Redesigning a nanobody against a RelE/ParE family toxin

The target is a type II toxin-antitoxin system RelE/ParE family toxin from Nocardiopsis rhodophaea.

Target sequence: MSDDNPIVYHVAYDSLARKELSRLDKSSARRVHAAVLALAKDPRPRGCRQLKGYPGMWRSRVGGYRVVYRIDDGRLTVLALRVAHRREVFRKY

Starting nanobody, numbered sequentially along the chain: QVQLVESGGGLVQAGGSLRLSCAASGSNIFLYDVGWYRQAPGKQREVVATSTLDGRTNYADSVKGRFTISRDNDKNTVDLQMNNLKPEDTADYYCRARESSPEVRSRNYWGQGTQVTVSS

In silico complex, binder last:
């Protein structure tokens, strides 16, 4: 007997990330959404970085945008926390 | 704030098909868990079909194999294909969008509904 199924994380959006995505043009929001969904199977993709001073929190680039997200390996969840243009400064992250 | 408007209801003979559509505006529907619900006269509203934003679907036992929920993110719609309709499917049908947040109380958004009548 073999367990060949990959580990798949559940994906959700924090209220702020959802609001930030709703401000983007539709094609940009779709590209960011697709990248966030891809975290379900690969929560630490090539080029992601852990946020210093924030355990379990990561950032990744999606085109001209930055996504900040939380990984919980025990619950197998990825929660998208922030989405902003790369040149914008997050006041908290 | 997402606003939802259902369409596609009407009168159909048993064994027929209908396609309901839920048009979303004010936000992108792909950011939400969505579902179709129905309420027959004198009965409580019941779940028909749901689709989570990460692609999981569920159906009521009474509609499995006959109904299919689908999304069109380009058109910003959520559809319910209803095949092999039965008089028992007669109801007002409602679209729902729900914020999927594990940390905060989820908000629900409802459409006004569309009537489906299945004659025998």
């Amino acid at each position: 007997m073999s367990d060949d199924n990959p580990i798949v994380y559940h994906v959700a959006y924090d209220s702020l990330a959802r609001k930030e995505l709703s401000r983007l043009d539709k094609s940009s929001a779709r590209r960011v959404h697709a990248a966030v969904l891809a975290l379900a199977k690969d929560p630490r993709p090539r080029g992601c970085r852990q946020l210093k001073g924030y355990p379990g929190m990561w950032r990744s680039r999606v085109g001209g945008y930055r996504v900040v997200y939380r990984i919980d390996d025990g619950r197998l969840t990825v929660l998208a926390l922030r989405v902003a243009h790369r040149r914008e400064v997050f006041r908290k992250y | 704030q997402v606003q939802l408007v259902e369409s596609g209801g009407g009168l159909v003979q048993a064994g027929g098909s209908l396609r309901l559509s839920c048009a979303a505006s004010g936000s992108n529907i792909f950011l939400y868990d969505v579902g179709w619900y129905r309420q027959a006269p004198g009965k409580q509203r019941e779940v028909v079909a749901t689709s989570t934003l990460d692609g999981r679907t569920n159906y009521a036992d009474s509609v499995k194999g006959r109904f299919t929920i689908s999304r069109d993110n380009d058109k910003n719609t959520v559809d319910l294909q209803m095949n092999n309709l039965k008089p028992e499917d007669t109801a007002d049908y409602y679209c729902r969008a729900r914020e999927s947040s594990p940390e905060v109380r989820s908000r629900n958004y409802w459409g006004q509904g569309t009537q489906v009548t299945v004659s025998s």

All structures and binding effects here are computed predictions, untested by experiment.

Round 1 changes the binder's serine 27 to arginine in CDR1, the first binding loop, and aspartate 54 to glutamine in CDR2. The substitutions are predicted to enhance affinity greatly. Both old residues only graze the target. Arg27 now rests against the target's Lys19, while Gln54 lies against its His10 and Val11 and hydrogen bonds to the backbone of Tyr9 and Val11. Glutamine is longer than aspartate and can donate hydrogen bonds, which probably suits this exposed backbone. Elsewhere, binder Asn28 gains hydrogen bonds to target Leu21 and Ser22, and target Arg18 gains a salt bridge with binder Glu99 while losing a backbone hydrogen bond from binder Leu31. Both changes carry forward as the current lead.

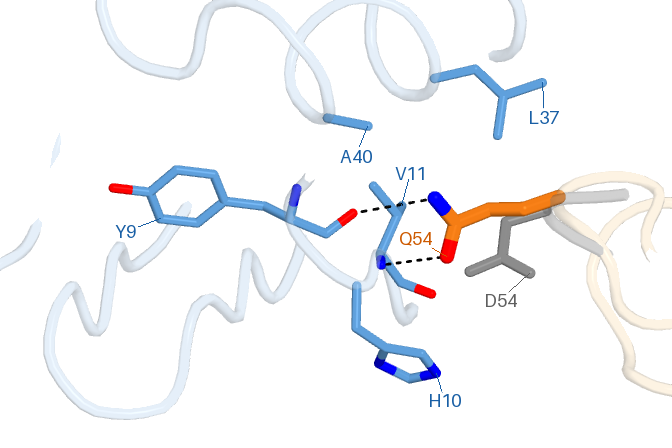
Aspartate 54 to glutamine, with the old side chain gray, the new one orange, and target residues including Tyr9, His10 and Val11 blue. Here and below, any dashes link polar atoms that lie close in one sampled model; only those that persist from model to model count as bonds in the text.

Round 2 changes arginine 27 to aspartate and tyrosine 32 to leucine, both in CDR1. The variant's predicted affinity falls far below the current lead's. Asp27 trades contact with target Lys19 for a salt bridge to Arg18 and a hydrogen bond to Ser22, and Leu32 meets Arg18 as the tyrosine does. However, binder Asn28 loses its hydrogen bonds and binder Phe30 leaves target Arg30, losses that may outweigh the new salt bridge.

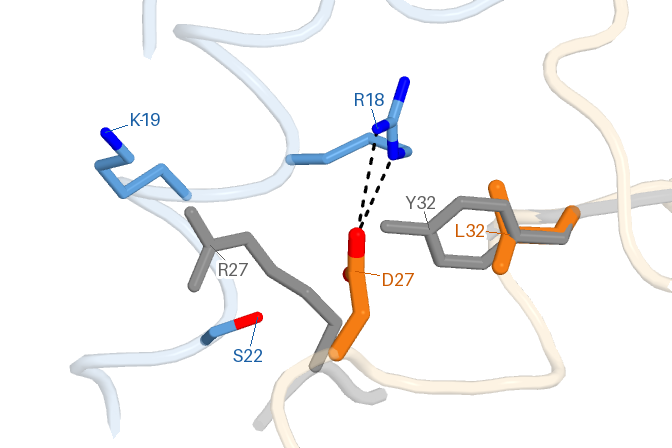
Arginine 27 to aspartate and tyrosine 32 to leucine, beside target Arg18, Lys19 and Ser22.

Round 3 changes leucine 31 to phenylalanine in CDR1 and proline 102 to leucine in CDR3. Modeling classes the mutant as strongly affinity-reducing. In the lead, Leu31 nestles among the target's Tyr13, Arg18 and Leu21, while Pro102 makes little contact. The mutant cannot be placed reliably on the target, so crowding by the larger ring is only a guess.

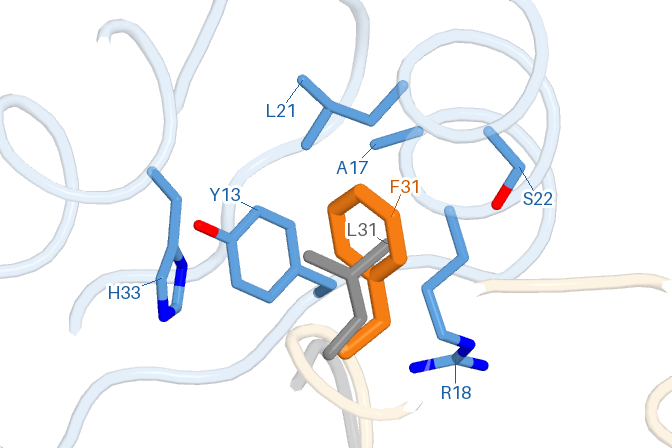
Leucine 31 to phenylalanine, overlaid on the lead's pose near target Tyr13, Arg18 and Leu21.

Round 4 changes asparagine 28 to aspartate in CDR1 and proline 102 to phenylalanine. Together the substitutions are predicted to be about neutral for affinity, and neither is kept. Phe102 spreads across the target's His10, Val11, Ala12, Thr77 and Leu79, far more surface than proline reaches. But Asp28 lacks the asparagine's hydrogen bonds to target Leu21 and Ser22, and binder Glu103 loses its salt bridge with target Arg70. The gains and losses may cancel.

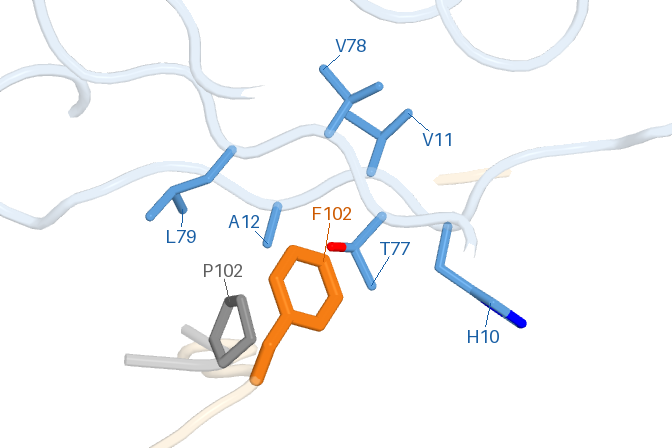
Proline 102 to phenylalanine, with target His10, Val11, Ala12, Thr77 and Leu79.

Round 5 changes asparagine 28 to arginine and, in CDR2, leucine 53 to tryptophan. This variant's computed affinity drops sharply relative to the current lead. It has no dependable bound structure to explain why. Both new side chains are much larger, and could disturb Asn28's hydrogen bonding or Leu53's fit against the target's Val11 and Tyr13.

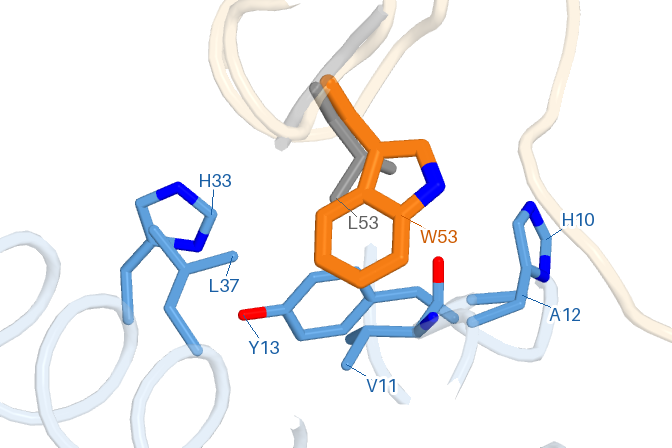
Leucine 53 to tryptophan, overlaid on the lead's pose near target Val11, Tyr13 and His33.

Round 6 changes leucine 53 to arginine and, in CDR3, serine 100 to glycine. The mutant is predicted to be strongly affinity-reducing, and its position on the target is uncertain. Arginine would bring a charge to the largely nonpolar patch at target Val11 and Tyr13. Ser100 hardly engages the target, but glycine could loosen its loop.

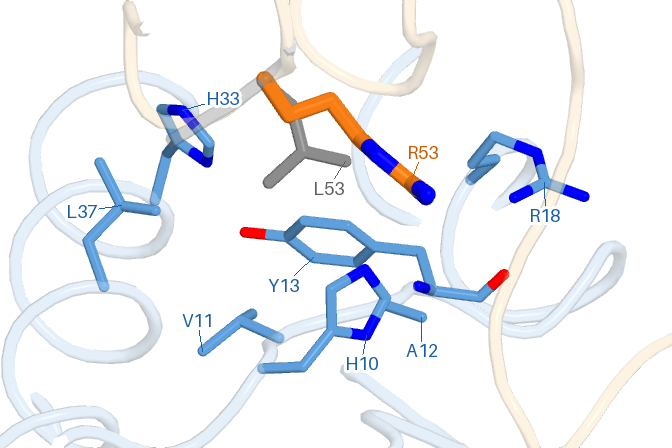
Leucine 53 to arginine, overlaid on the lead's pose near target Val11, Tyr13 and Arg18.

Round 7 changes asparagine 28 to histidine and tyrosine 32 to tryptophan. The substitutions are expected to reduce affinity greatly. His28 exchanges the bonds to target Leu21 and Ser22 for one to the Leu24 backbone, plus contact with Lys26 and Ala29. Trp32 stays against target Arg18. The cost may lie further off: binder Arg27 leaves target Lys19, and binder Glu103 loses its salt bridge and sits near the target's Asp14, another negative charge.

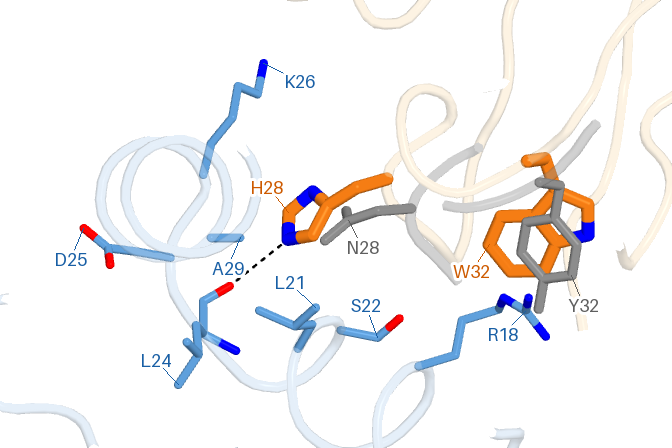
Asparagine 28 to histidine and tyrosine 32 to tryptophan, with target Arg18, Leu24, Lys26 and Ala29.

Round 8 changes arginine 27 to aspartate and tyrosine 32 to glutamine. The variant's modeled affinity is far lower than the current lead's. No trustworthy complex emerges, so the fate of the old contacts with target Lys19 and Arg18 is unknown. As in round 2, Arg27 and Tyr32 go together, and their contributions cannot be separated.

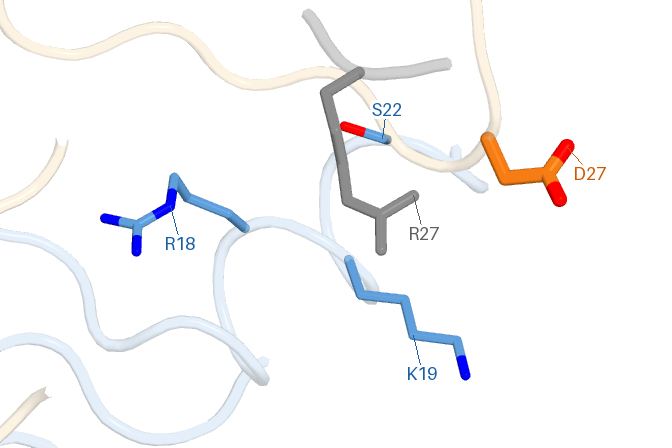
Arginine 27 to aspartate, overlaid on the lead's pose near target Arg18, Lys19 and Ser22.

Round 9 changes leucine 53 to glutamate and glutamine 54 back to aspartate. The prediction classes this mutant as strongly affinity-reducing, without settling on a bound arrangement. Plausibly, glutamate is a poor match for target Val11 and Tyr13, and aspartate cannot reproduce Gln54's bonds to the target backbone.

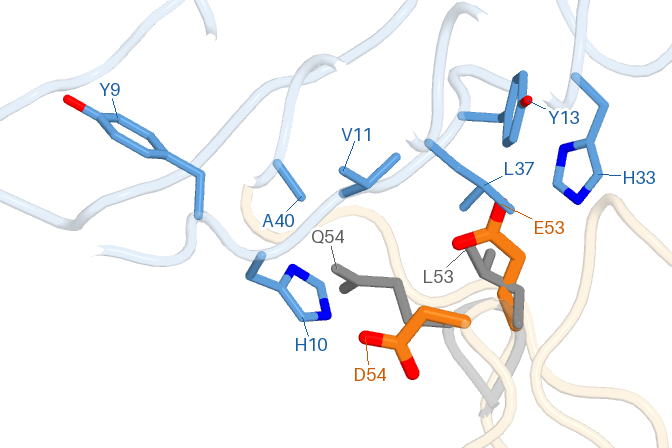
Leucine 53 to glutamate and glutamine 54 to aspartate, overlaid on the lead's pose near target Tyr9, Val11 and Tyr13.

Round 10 changes phenylalanine 30 to tryptophan in CDR1 and leucine 53 to phenylalanine. The substitutions cut predicted affinity severely. In the lead, Phe30 lies along a target helix at Ala29, Arg30 and His33, and Leu53 covers target Val11 and Tyr13. Both replacements remain hydrophobic, which suggests a problem of size or shape, though the new contacts are too uncertain to read.

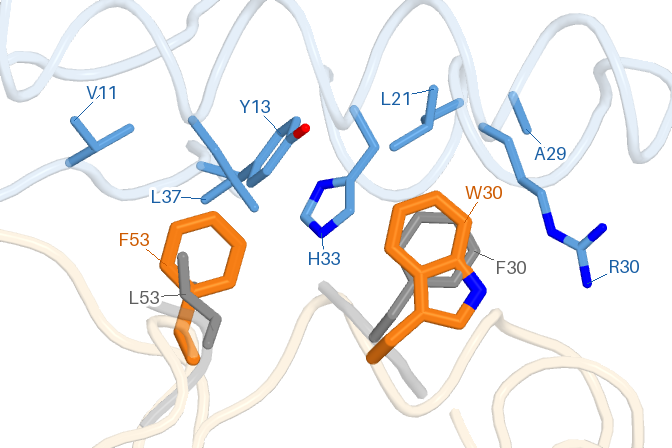
Phenylalanine 30 to tryptophan and leucine 53 to phenylalanine, with target Val11, Tyr13, Ala29 and His33.

Round 11 changes glutamate 99 to glycine and serine 100 to phenylalanine, both in CDR3. Predicted affinity for this variant decreases steeply from the current lead. Phe100 gains contact with target Ala12 and a backbone hydrogen bond to Arg18, but Gly99 scarcely reaches that arginine. The additions apparently do not repay the loss of Glu99's salt bridge and packing.

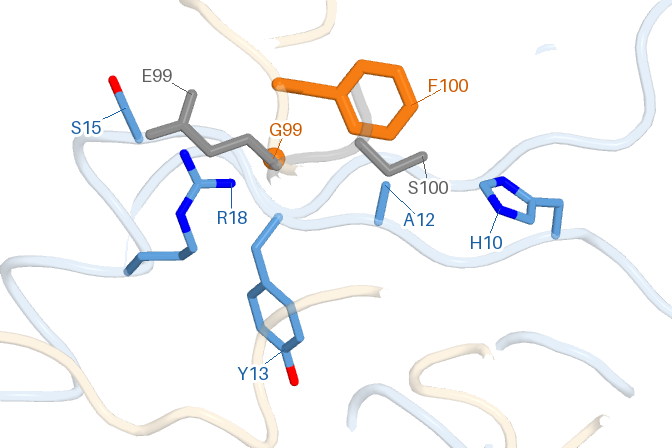
Glutamate 99 to glycine and serine 100 to phenylalanine, with target Ala12, Tyr13 and Arg18.

Round 12 changes leucine 53 to isoleucine and, in CDR3, serine 101 to asparagine. The mutant is predicted to be affinity-enhancing and becomes the current lead. Ile53 keeps the contacts with target Val11 and Tyr13. Where Ser101 only brushes target Ala12, Asn101 hydrogen bonds to Asp14 and rests on Leu79. The longer polar side chain offers a plausible explanation, although isoleucine's different branching could also contribute.

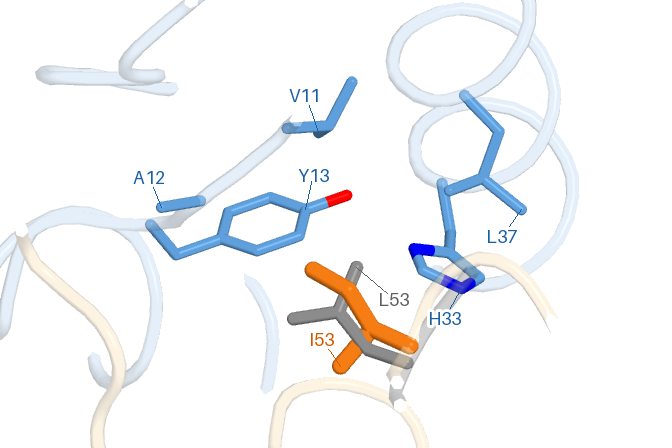
Leucine 53 to isoleucine, with target Val11, Ala12 and Tyr13.

Round 13 changes isoleucine 53 to glutamate and glutamate 99 to leucine. The substitutions are computed to reduce affinity heavily, and leave the binder without a reliable placement. Chemistry suggests a mismatch at either site: a charge faces the target's Val11 and Tyr13, while a hydrocarbon replaces the salt bridge partner of its Arg18.

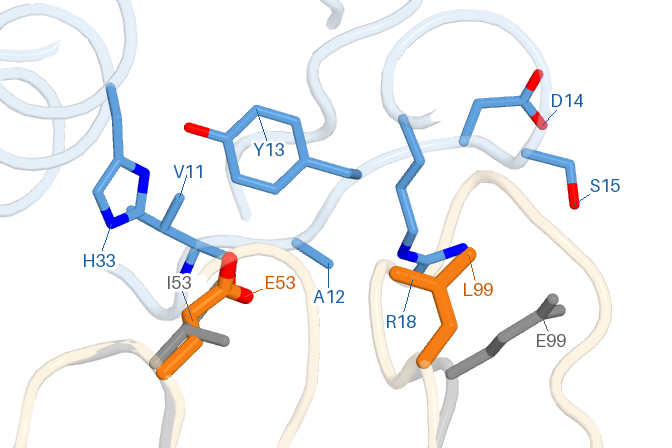
Isoleucine 53 to glutamate and glutamate 99 to leucine, overlaid on the lead's pose near target Val11, Tyr13 and Arg18.

Round 14 changes leucine 31 to valine and asparagine 101 to histidine. The variant's predicted affinity rises above the current lead's, and both changes carry forward. Val31 still meets target Tyr13 and Arg18, but gives up Leu21, His33 and a backbone hydrogen bond to Arg18 that Leu31 has in the round 12 design. His101 preserves the contacts with target Asp14 and Leu79. Binder Arg27 and Pro102 gain packing against target Arg18 and Leu79 respectively, while binder Asn28 loses its bond to target Ser22 and binder Phe30 leaves target Arg30. These mixed shifts do not clearly explain the gain.

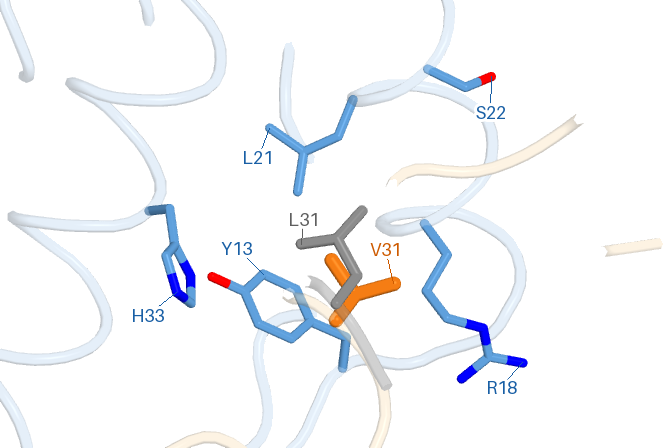
Leucine 31 to valine, with target Tyr13, Arg18, Leu21 and His33.

Round 15 changes isoleucine 53 to tyrosine and serine 100 to threonine. Modeling rates the mutant strongly affinity-reducing and finds no convincing way to seat it. In the lead, Ile53 sits against target Tyr13 and Ser100 just skims target Ala12. The result echoes tryptophan and phenylalanine at 53, hinting that rings fit poorly there, although threonine may share the blame.

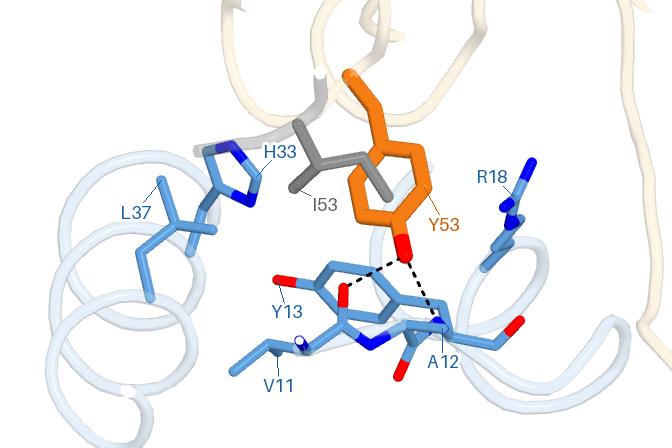
Isoleucine 53 to tyrosine, with target Val11, Tyr13 and His33.

Round 16 changes arginine 27 to leucine and proline 102 to tyrosine. The substitutions are predicted to weaken binding greatly. Leu27 has no stable contact where arginine lies along target Arg18 and Lys19. Tyr102 keeps target Thr77 but swaps Leu79 for His10, and binder Glu103 also leaves Leu79. Binder Val31 gains a backbone hydrogen bond to target Arg18 and binder Ile53 regains target Val11, seemingly too little to compensate.

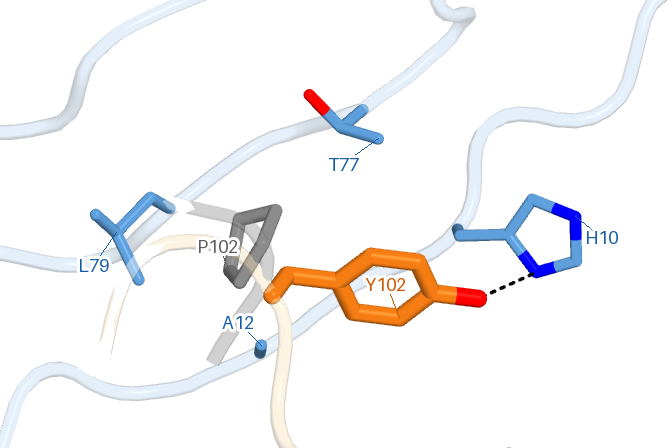
Proline 102 to tyrosine, with target His10, Ala12, Thr77 and Leu79.

Round 17 changes phenylalanine 30 to tyrosine and, in CDR3, glutamate 103 to leucine. This variant's computed affinity lands far below the current lead's. Tyr30 keeps target His33 and trades Ala29 for Leu21. Leu103 touches target Arg75 in place of Arg70 and Leu79, and cannot form a salt bridge. Although binder Val31 gains its backbone bond to target Arg18, the binder's His101 loses its bond to target Asp14 and its Pro102 leaves Leu79. Glu103 may therefore help hold CDR3 in place.

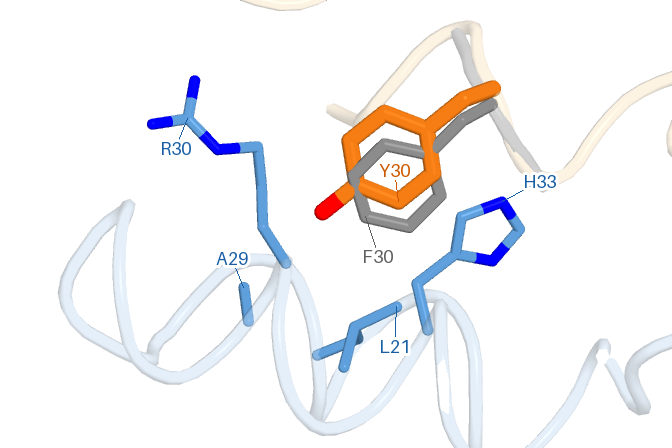
Phenylalanine 30 to tyrosine, with target Leu21, Ala29, Arg30 and His33.

Round 18 changes isoleucine 53 back to leucine and glutamate 99 to lysine. The mutant is predicted to be affinity-reducing. Leu53 contacts target Val11 instead of Tyr13. Lys99 hydrogen bonds to target Ser15 and still lies against Arg18, but a salt bridge has become a pairing of positive charges, a likely penalty. Binder Glu103 also slips off target Leu79, while binder Val31 gains its backbone bond to Arg18.

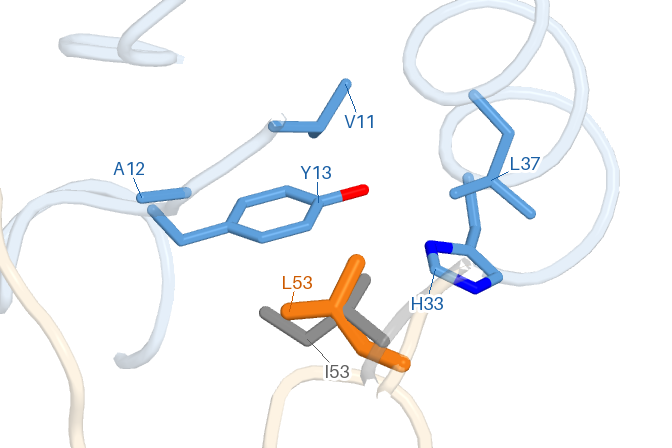
Isoleucine 53 to leucine, with target Val11, Ala12 and Tyr13.

Round 19 changes glutamate 99 to glutamine and glutamate 103 to tyrosine. The substitutions lower predicted affinity. Gln99 stays against target Arg18 and hydrogen bonds to it, and Tyr103 keeps target Arg70 and Leu79 while adding a hydrogen bond to Asp72. The salt bridges are gone, however, and binder Pro102 leaves target Thr77. Neutral polar groups seem to be incomplete substitutes for the charges.

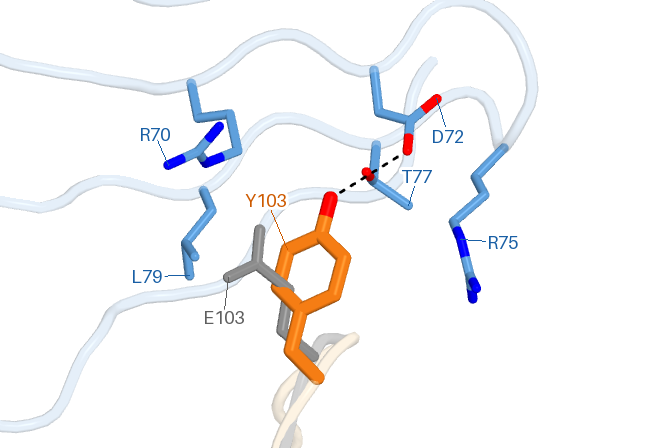
Glutamate 103 to tyrosine, with target Arg70, Asp72 and Leu79.

The best design overall is the one from round 14, predicted to bind far better than the starting nanobody. It carries serine 27 to arginine, leucine 31 to valine, leucine 53 to isoleucine, aspartate 54 to glutamine and serine 101 to histidine, and its interface is modeled with confidence.

Final sequence: QVQLVESGGGLVQAGGSLRLSCAASGRNIFVYDVGWYRQAPGKQREVVATSTIQGRTNYADSVKGRFTISRDNDKNTVDLQMNNLKPEDTADYYCRARESHPEVRSRNYWGQGTQVTVSS

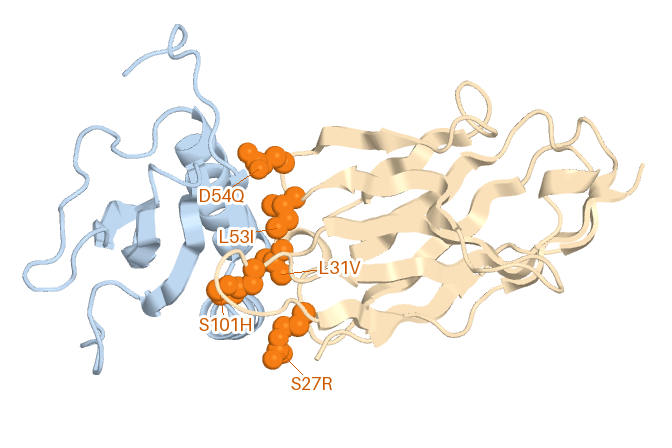
The whole final complex, with the target pale blue, the binder pale orange and the side chains that differ from the start as orange spheres.

Every round pairs two changes, so what this target wants at any single position is an inference. In CDR1, the predictions favor a long arginine at 27 beside the target's Arg18 and Lys19, phenylalanine at 30 against its Ala29 and His33, a compact valine at 31 against its Tyr13 and Arg18, and tyrosine at 32 on Arg18. The binder's framework Asp74, never varied, adds a backbone hydrogen bond to target Lys26.

In CDR2, they favor a medium-sized aliphatic residue at 53, such as isoleucine against target Tyr13, and glutamine at 54 to reach the backbone of target Tyr9 and Val11. In CDR3, they favor glutamates at 99 and 103 opposite the target's Arg18 and Arg70. Between them, histidine or asparagine at 101 can hydrogen bond to target Asp14 while resting on Leu79, and proline at 102 covers target Thr77 and Leu79.

The predictions argue against charges or aromatic rings at binder position 53, larger side chains at 30 and 31, and removing the negative charges at 99 and 103. No variant replacing Arg27, Asn28, Tyr32 or Pro102 comes out ahead. A new contact often arrives with losses elsewhere, so each change is best judged across the whole interface.